The binder covers a patch of a mitogen-activated protein kinase where helices and loops present nonpolar side chains, with charged groups among them. The binder is an 81-residue minibinder that lays two helices against this surface. Every structure and binding effect described here is a computational prediction, not a measurement.

Target sequence: MSTRPGFYRQELNKTVWEVPERYQNLTPVGSGAYGSVCSAYDVRLRQKVAVKKLSRPFQSLIHSRRTYRELRLLKHMKHENVIGLLDVFTPAASLEEFNEVYLVTNLMGADLNNIVKFQKLSDEHVQFLIYQLLRGLKYIHSAGLIHRDLKPSNVAVNEDCELRILDFGLARQTDDEMTGYVATRWYRAPEIMLNWMHYNQTVDIWSVGCIMGELLKGKVLFPGNDYIDQLKRIMEVVGTPTPDVLKKISSEHSNKIELFSPFSNLSHPHLPSLTLAVDLLKKMLVLDCDGRISASEALCHAYFSQYHDPEDEPEAPPYDQTPESKDRTLEEWKGHTFTEILSFQPPITEIRDSKETSL

Starting binder: MRKRRYTKEDLKRVRKIKSFLQRFYDQEEELYLEALAERDEDGDDDDEEIEEKIKKLEEDLEFLSEKLEEYEELEKEILAQ

Here is the predicted structure of the unmutated complex.
């Protein structure tokens, strides 16, 4: 029985936390089925961080694979608009003792739901937020990944309106979680609602369109009471593909067409950015997923002319999903996870400041 | 010398949407048949919960059928040009 050197123990809400001395003033900020989160002060980085203790990370084969996948994914994400990993640790000194995983990330203040509730967003704020969301999404998609669960609660925003994408859809959601009048489904592309096996990265673009529409309109775009009610609401906005109607839409009064009436009052002659916003929304909210604009293409849309910089919209290295798709035992997943913890390199890899040595 | 109103891409898009709606219809139809069997097995025609479920499924199937018909007519129009 011993606390590993450099670690200390603290009981928080009847759960024992064993963390490096680097992390002080642990304060609970939330909990869920997959873990508990504390804020803490990182004395090395001199900033607040979020420390997440995973709940029963090796309880089953499914949990063990998910734990491994989450860690690998977070280790790969190195982008300003995507959640990244500042540290990962375990109090275990050996694989035989290994049973707890702690993840350290930036502490984010609010999610996008919170921002909409308490603030009237200017069009410039919507431009900046959606630009950053797409910039982060370009990075994710360039790695060969799909988020699959973009929604306002998975998008963090700080006081400076800086945005990070959270909580990649790693866990499989049950039919029960997707049933009824629930936010878990309102941002999902229609092909995901069918459990379609051949969806692509533009499922995330559909979600961005739903979020963007909500920011502009002030309320949820497709708040269906169930799957079919949601499809009805979607079809009211996006469901008429006749070429003759489309040709007529391009006429002088096209900005006021009944076919797009949920957005018609957003088009205003004195606010050209709102006209561009509606144009972009039409390119995102396309029922046929093959017709949707990509994140890379959307960044070039005139709506983002104030922010678009092709030299500062980086792509990711490819993410190799092979290790996580293999058939392995629980003990093998656990061993691989332990190896990933030991091989973690902190994001600071350059010449260190002398102040770090005094701490 | 009539202009073509629709392209090959329009036909492909219409066919994809029909297939998409057909999958929704098939799923709802399966749920509907299951609900009918459940009502018959229990033998309680006064159960408000199962009758409300059946009514909802019927309304949803009617909506999907109307949309499928709409896109079938559009497909026929495209093929006839």
């Amino acid at each position: 029985m011993s606390t590993r050197p450099g670690f200390y123990r603290q009981e928080l809400n009847k759960t024992v936390w064993e963390v490096p001395e680097r992390y002080q003033n642990l304060t609970p900020v939330g909990s869920g089925a997959y873990g508990s989160v504390c804020s803490a002060y990182d004395v090395r980085l001199r900033q607040k961080v979020a420390v997440k203790k995973l709940s029963r990370p090796f309880q089953s084969l499914i949990h063990s694979r998910r734990t491994y996948r989450e860690l690998r994914l977070l280790k790969h994400m190195k982008h300003e608009n995507v959640i990244g990993l500042l540290d990962v640790f375990t109090p275990a000194a050996s694989l035989e003792e290994f049973n707890e995983v702690y993840l350290v990330t930036n502490l984010m203040g609010a999610d996008l739901n919170n921002i909409v509730k308490f603030q009237k967003l200017s069009d410039e704020h919507v431009q900046f937020l959606i630009y950053q969301l797409l910039r982060g999404l370009k990075y994710i998609h360039s790695a060969g990944l799909i988020h699959r669960d973009l929604k306002p609660s998975n998008v963090a925003v700080n006081e400076d309106c800086e945005l990070r994408i959270l909580d990649f859809g790693l866990a499989r959601q049950t039919d029960d979680e997707m049933t009824g009048y629930v936010a878990t489904r309102w941002y999902r592309a229609p092909e995901i609602m069918l459990n379609w096996m051949h969806y692509n990265q533009t499922v995330d673009i559909w979600s961005v369109g739903c979020i963007m529409g909500e920011l502009l309109k002030g309320k949820v775009l497709f708040p269906g009471n169930d799957y079919i009610d949601q499809l009805k609401r979607i079809m009211e906005v996006v469901g008429t593909p006749t070429p003759d109607v489309l040709k007529k839409i391009s006429s002088e009064h096209s900005n006021k067409i009944e076919l797009f009436s949920p957005f018609s009052n957003l088009s205003h002659p004195h606010l050209p950015s709102l006209t561009l916003a509606v144009d972009l929304l039409k390119k995102m909210l396309v029922l046929d997923c093959d017709g949707r604009i990509s994140a890379s293409e959307a960044l070039c849309h005139a709506y983002f002319s104030q922010y678009h910089d092709p030299e500062d919209e980086p792509e990711a290295p490819p993410y190799d999903q092979t290790p996580e798709s293999k058939d392995r035992t629980l003990e093998e997943w656990k061993g691989h996870t332990f190896t990933e913890i030991l091989s973690f390199q902190p994001p600071i890899t350059e010449i260190r400041d002398s102040k770090e040595t005094s701490l | 010398m009539r202009k073509r109103r629709y392209t090959k891409e329009d036909l492909k898009r219409v066919r994809k949407i029909k297939s998409f709606l057909q999958r929704f219809y098939d799923q709802e139809e399966e749920l509907y048949l299951e609900a009918l069997a459940e009502r018959d097995e229990d033998g309680d025609d006064d159960d408000e919960e199962i009758e409300e479920k059946i009514k909802k499924l019927e309304e949803d199937l009617e909506f999907l059928s109307e949309k499928l018909e709409e896109y079938e007519e559009l497909e026929k129009e495209i093929l006839a040009q």

The target's patch includes nonpolar Pro190, Met193, Leu194, Ile228, Leu231, Met235 and Leu287, a loop carrying Thr240 and Pro241, and charged Asp226, Lys232, Asp288 and Asp290. Below, residues numbered up to 81 are the binder's and higher numbers are the target's. Each mutant is compared with the parent, the best design so far.

## Mutant 1

Would R5E, D10Y and F63W let this mutant outcompete the parent? Arg5 forms a salt bridge with Asp244, Asp10 has no lasting contact, and Phe63 rests on Lys232.

Prediction: Yes, plausibly, and it becomes the parent. The binder shifts and Glu5 loses the salt bridge, but Tyr10 packs against Thr240, Pro241 and Leu246 and hydrogen-bonds to the Pro241 backbone. Trp63 reaches Leu231 as well as Lys232. The two new rings may bury enough nonpolar surface to outweigh the loss.

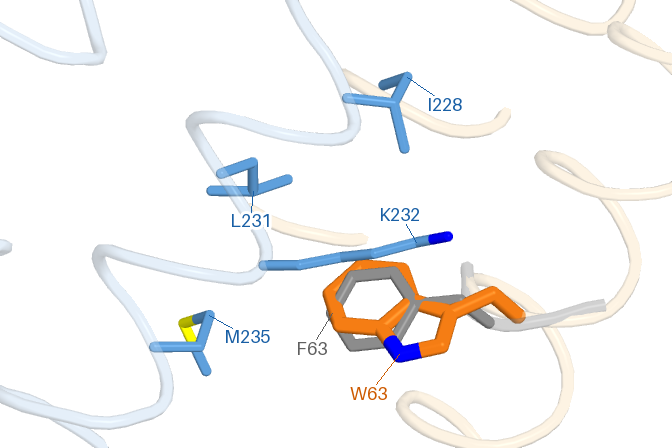
F63W beside Ile228, Leu231, Lys232 and Met235, with the old side chain gray, the new one orange and target residues blue. The close-ups each come from a single predicted structure, whose polar contacts are dashed; only those that persist from model to model count as bonds in the text.

## Mutant 2

Is the K56R, W63D, E77F mutant an improvement on the parent? Lys56 pairs with Asp226 near Lys232, Trp63 covers Leu231 and Lys232, and Glu77 grazes Pro243.

Prediction: No, a large step backward. No reliable bound arrangement emerges. A likely contributor is Asp63, which puts a small charged group where a broad ring covered nonpolar atoms.

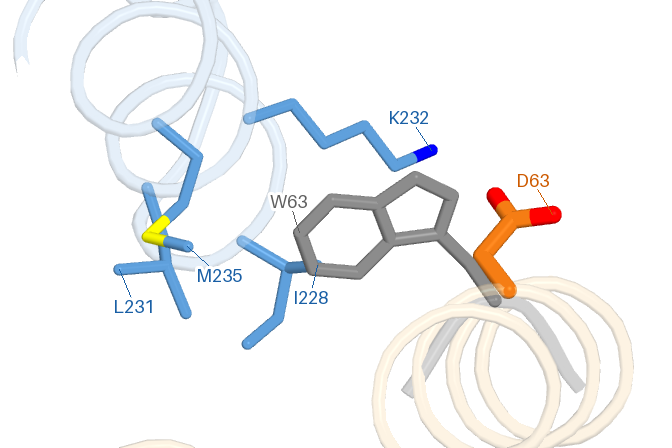
W63D near Leu231, Lys232 and Met235, with the mutant laid onto the parent's pose.

## Mutant 3

Are K16H, L21R and R23K likely to hurt the interaction? Lys16 forms a salt bridge with Asp288, Leu21 brushes Leu231 and Met235, and Arg23 lies on Leu194 and Trp196.

Prediction: Yes, probably severely. The binder's placement becomes uncertain. Histidine, mostly neutral, may not sustain the salt bridge, and Arg21 would bring charge toward nonpolar side chains.

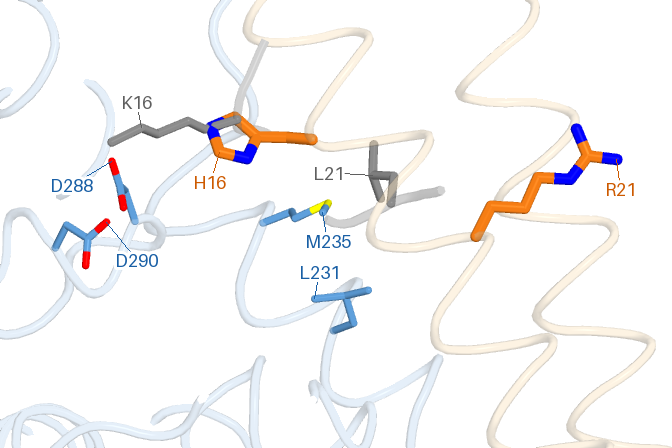
K16H and L21R with Asp288, Asp290, Leu231 and Met235.

## Mutant 4

What would you anticipate from Q27L, E28D and K56E? Gln27 skims Met193 and Leu194, Glu28 leans on Ile228, and Lys56 pairs with Asp226.

Prediction: A steep decline in binding, with no dependable model of the complex. Glu56 could turn attraction to Asp226 into repulsion, and the shorter Asp28 may fall short of Ile228.

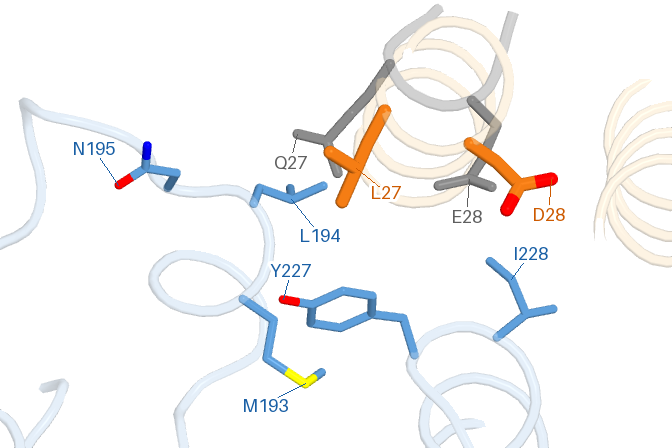
Q27L and E28D near Met193, Leu194 and Ile228.

## Mutant 5

Do F24Y, D60S and E77Q improve complementarity? Phe24 nestles among Met193, Leu194, Ile228 and Leu231. Asp60 touches Ile228 near the like-charged Asp226, and Glu77 grazes Pro243.

Prediction: No, modelled binding worsens. Tyr24 hydrogen-bonds to the Pro190 backbone and trades Met193 for Tyr227. Ser60 stays on Ile228, Gln77 makes no lasting contact, and Tyr10 leaves Leu246. Burying a hydroxyl in this nonpolar hollow may cost more than its hydrogen bond repays.

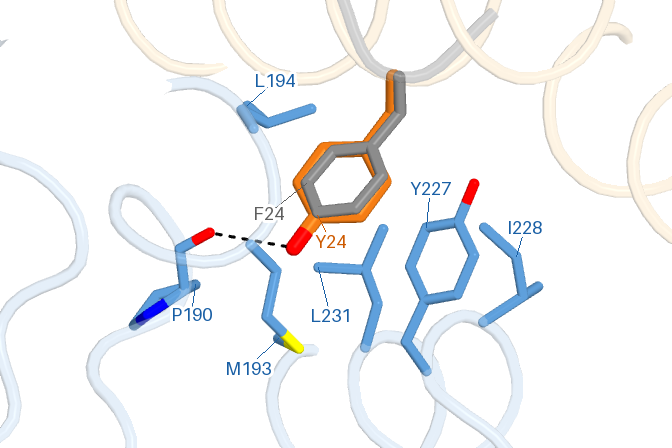
F24Y among Pro190, Met193, Leu194, Tyr227, Ile228 and Leu231.

## Mutant 6

How would Q27I and L64P change the interaction? Gln27 only skims Met193 and Leu194, and Leu64 lies at the fringe of Ile228 and Leu231.

Prediction: They would greatly weaken it, leaving no trustworthy pose. Proline lacks the backbone NH that a helix needs, so Pro64 probably distorts the binder's second helix.

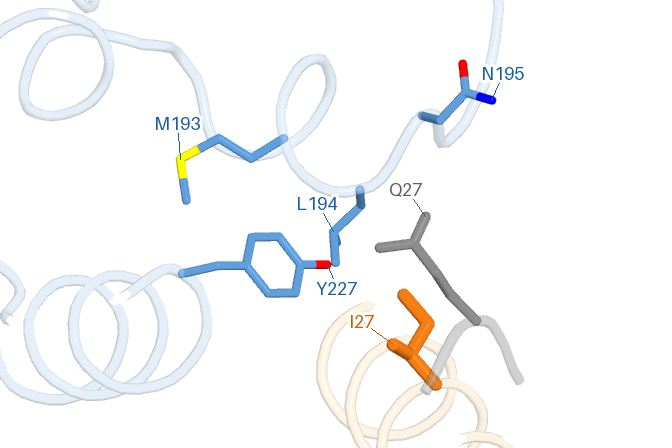
Q27I near Met193, Leu194, Asn195 and Tyr227.

## Mutant 7

Would Y10E, F20M and E52K let this mutant outcompete the parent? Tyr10 holds Thr240, Pro241 and Leu246, Phe20 sits against Pro190, Leu194 and Leu287, and Glu52 has no lasting contact.

Prediction: Plausibly not; they look evenly matched. Neither Glu10 nor Lys52 engages the target, and Met20 keeps only Pro190. The contacts do not explain why these losses cost so little.

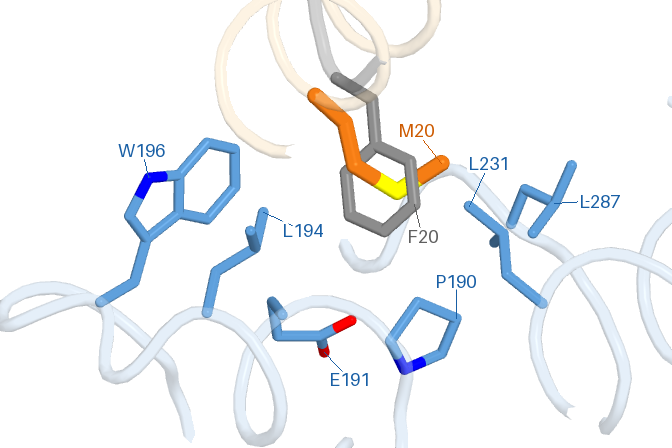
F20M near Pro190, Leu194 and Leu287.

## Mutant 8

Is the R23E, F24I mutant an improvement on the parent? Arg23 lies on Leu194 and Trp196, while Phe24 fills the hollow of Met193, Leu194, Ile228 and Leu231.

Prediction: No, roughly equal. Glu23 loses contact, while Ile24 retains Leu194 and Leu231. This suggests that Arg23 is dispensable and that a smaller nonpolar side chain can serve at position 24.

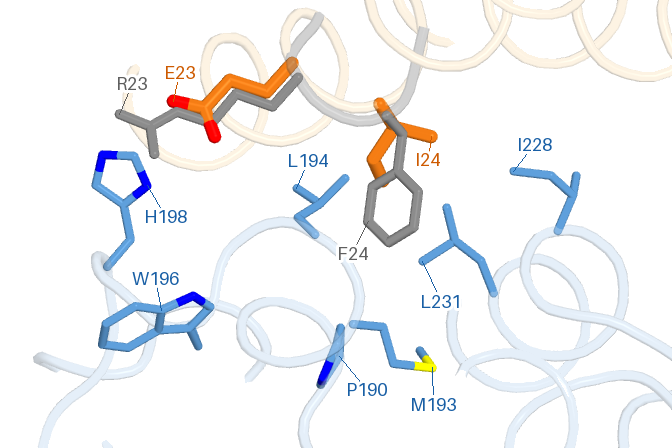
F24I and R23E with Met193, Leu194, Trp196, Ile228 and Leu231.

## Mutant 9

Are F20L and W63I likely to hurt the interaction? Phe20 contacts Pro190, Leu194 and Leu287, and Trp63 covers Leu231 and Lys232.

Prediction: Yes, probably badly. The binder finds no convincing position. Both replacements are nonpolar, so size or shape may matter. Position 63 is a suspect, since both mutants lacking its ring fare poorly, though neither changes it alone.

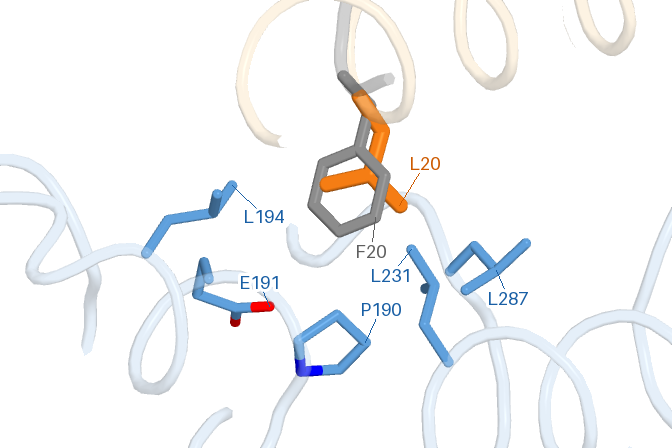
F20L near Pro190, Leu194 and Leu287.

## Mutant 10

What would you anticipate from E28Y, D60Q and Y71L? Glu28 and Asp60 both touch Ile228. Tyr71 packs against Met235 and Thr240 and hydrogen-bonds to the threonine's side chain and backbone.

Prediction: A large decline in binding. Tyr28 and Gln60 still meet Ile228, Leu71 scarcely reaches Thr240, and Ile17 picks up Met235, Gly239 and Thr240. Leucine cannot make the tyrosine's hydrogen bonds, but the contacts do not reveal which mutation is responsible.

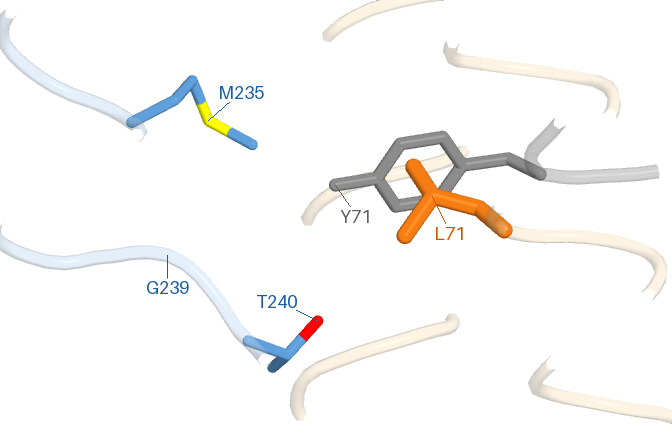
Y71L beside Met235, Gly239 and Thr240.

## Mutant 11

Do Y10R, V14Q and K56Q improve complementarity? Tyr10 holds Thr240, Pro241 and Leu246, Val14 brushes Thr240, and Lys56 pairs with Asp226.

Prediction: No, modelled binding worsens sharply. The binder shifts, Arg10 and Gln14 merely graze Thr242 and Thr240 respectively, and Gln56 loses the salt bridge. Mutant 7 tolerates losing Tyr10, so the missing bridge or the incoming side chains are likelier causes.

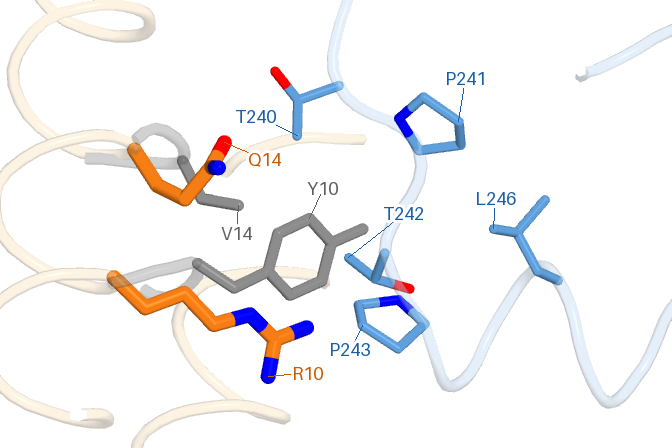
Y10R and V14Q beside Thr240, Pro241, Thr242 and Leu246.

## Mutant 12

How would R23A and Y71L change the interaction? Arg23 lies on Leu194 and Trp196, and Tyr71 contacts Met235 and hydrogen-bonds to Thr240.

Prediction: They likely wouldn't change it. Ala23 keeps both neighbours, and Leu71 rests on Thr240 without hydrogen bonds. New contacts may compensate: Ile17 with Thr240, Leu21 with Leu231, and Gln27 with the Met193 backbone. In hindsight, Y71L alone probably does not explain mutant 10.

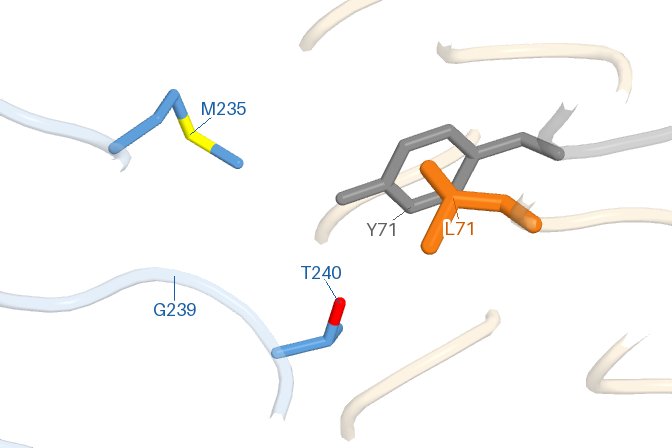
Y71L with Met235, Gly239 and Thr240.

## Mutant 13

Would Y6L and F20H let this mutant outcompete the parent? Tyr6 leans on Ile249, and Phe20 on Pro190, Leu194 and Leu287.

Prediction: No, plausibly it would lose. Leu6 keeps Ile249, but His20 retains only Leu194. Methionine also sheds contacts here and is tolerated, so histidine's polarity may be the greater problem.

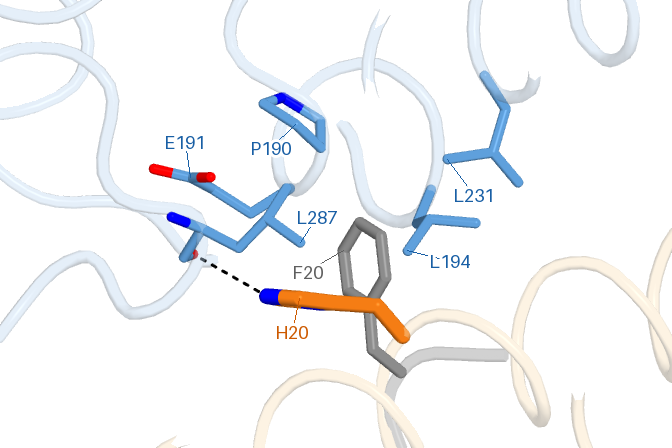
F20H near Pro190, Leu194 and Leu287.

## Mutant 14

Is the R2S, F20M, L31H mutant an improvement on the parent? Arg2 and Leu31 have no lasting target contacts, while Phe20 meets Pro190, Leu194 and Leu287.

Prediction: Yes, an improvement, and it becomes the parent. Met20 rests on Leu287, while Ser2 and His31 stay unengaged. Flexible methionine may suit this nonpolar spot, but it also appears in the evenly matched mutant 7, and the contacts leave the gain unexplained.

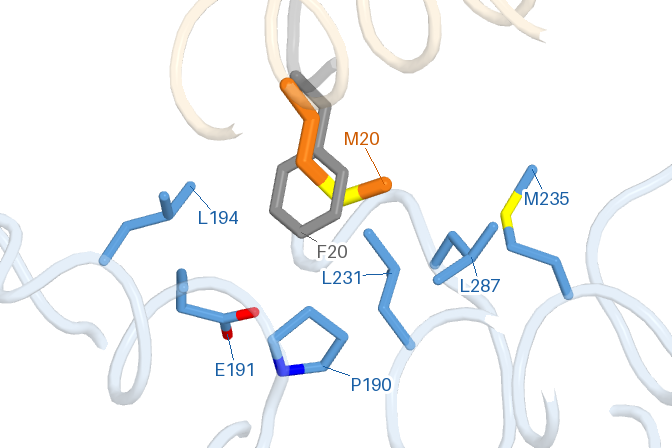
F20M with Pro190, Leu194, Leu231 and Leu287.

## Mutant 15

Are R13S and Q27I likely to hurt the interaction? Arg13 hardly reaches Asp288, and Gln27 skims Met193 and Leu194.

Prediction: No, they should actually help, and this mutant becomes the parent. Ser13 sits against Asp288 and hydrogen-bonds to it, Ile27 brushes Leu194, and Met20 leaves Leu287. The short hydroxyl side chain may meet the carboxylate better than a long arginine, though Ile27 could contribute. Its success here also points to proline as the trouble in mutant 6.

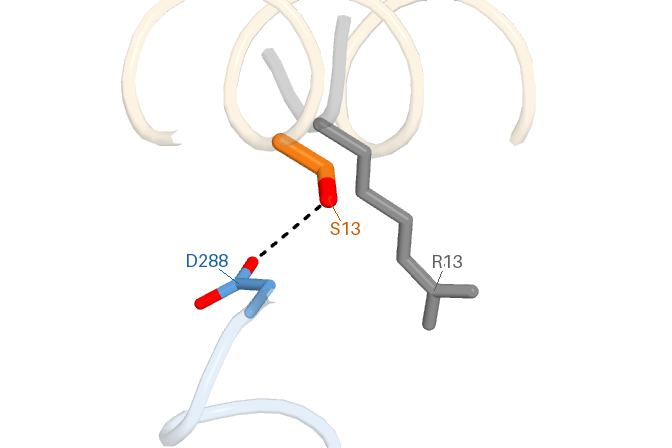
R13S beside Asp288.

## Mutant 16

What would you anticipate from Y10W, M20W and D60F? Tyr10 contacts Thr240, Leu246 and the Pro241 backbone, and Met20 rests on Pro190. Asp60 touches Ile228 and pairs with Lys232, close to Asp226.

Prediction: A marked decline in binding. The binder shifts, and Trp10 only grazes Thr240 and Pro241. Trp20 contacts Leu287 and hydrogen-bonds to its backbone, while Phe60 meets Ile228 and Leu231 but cannot pair with Lys232. Ser13 loses Asp288 and Lys16 loses Asp290. Three larger side chains may push the helices out of place.

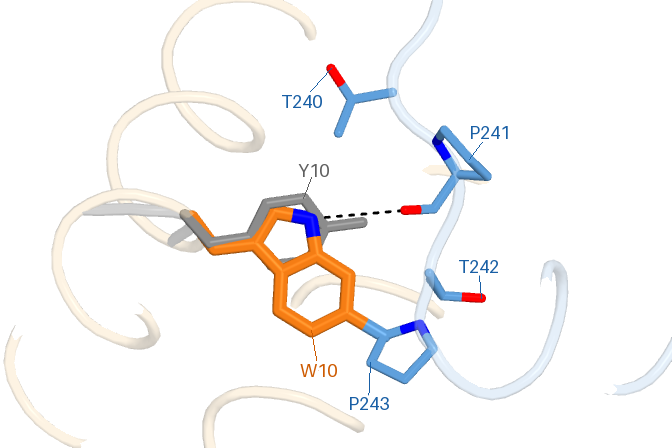
Y10W near Thr240, Pro241, Thr242 and Pro243, with the parent laid onto the new pose.

## What this target wants

The best design is mutant 15, carrying R2S, R5E, D10Y, R13S, F20M, Q27I, L31H and F63W. It is predicted to bind far better than the starting binder, with a confidently modelled interface.

Final binder: MSKREYTKEYLKSVRKIKSMLQRFYDIEEEHYLEALAERDEDGDDDDEEIEEKIKKLEEDLEWLSEKLEEYEELEKEILAQ

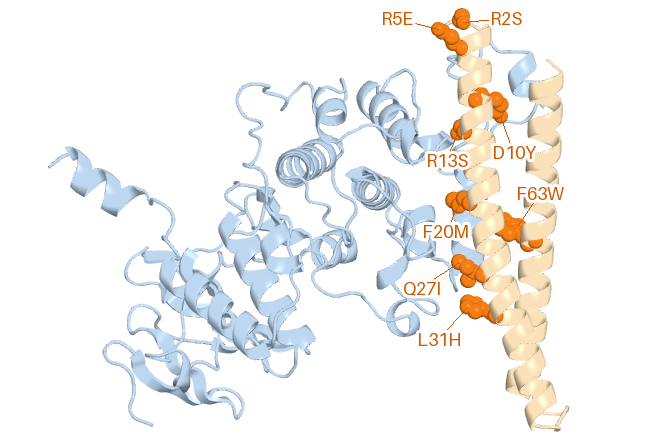
The whole final complex, with the target pale blue, the binder pale orange and side chains that differ from the start as orange spheres.

The predictions favor a nonpolar centre: Phe24 in the hollow by Leu194 and Leu231, Met20 on Pro190, Ile17 on Leu287, Leu21 on Met235, and the broad Trp63 across Leu231, Lys232 and Met235. Tyr10 and Tyr71 add packing and hydrogen bonds along the Thr240 loop, though each can be replaced in some combinations, as can Arg23.

Around that centre, they favor matched polar partners: Ser13 for Asp288, Lys16 for Asp288 and Asp290, Lys56 for Asp226, and Asp60 for Lys232. Every mutant altering position 16, 56 or 60 fares worse, even with arginine at 56.

The predictions disfavor polar rings at 20 or 24, charge at 21, small side chains at 63, proline within a helix, and several bulky additions at once. Because every mutant combines mutations, these preferences remain inferences.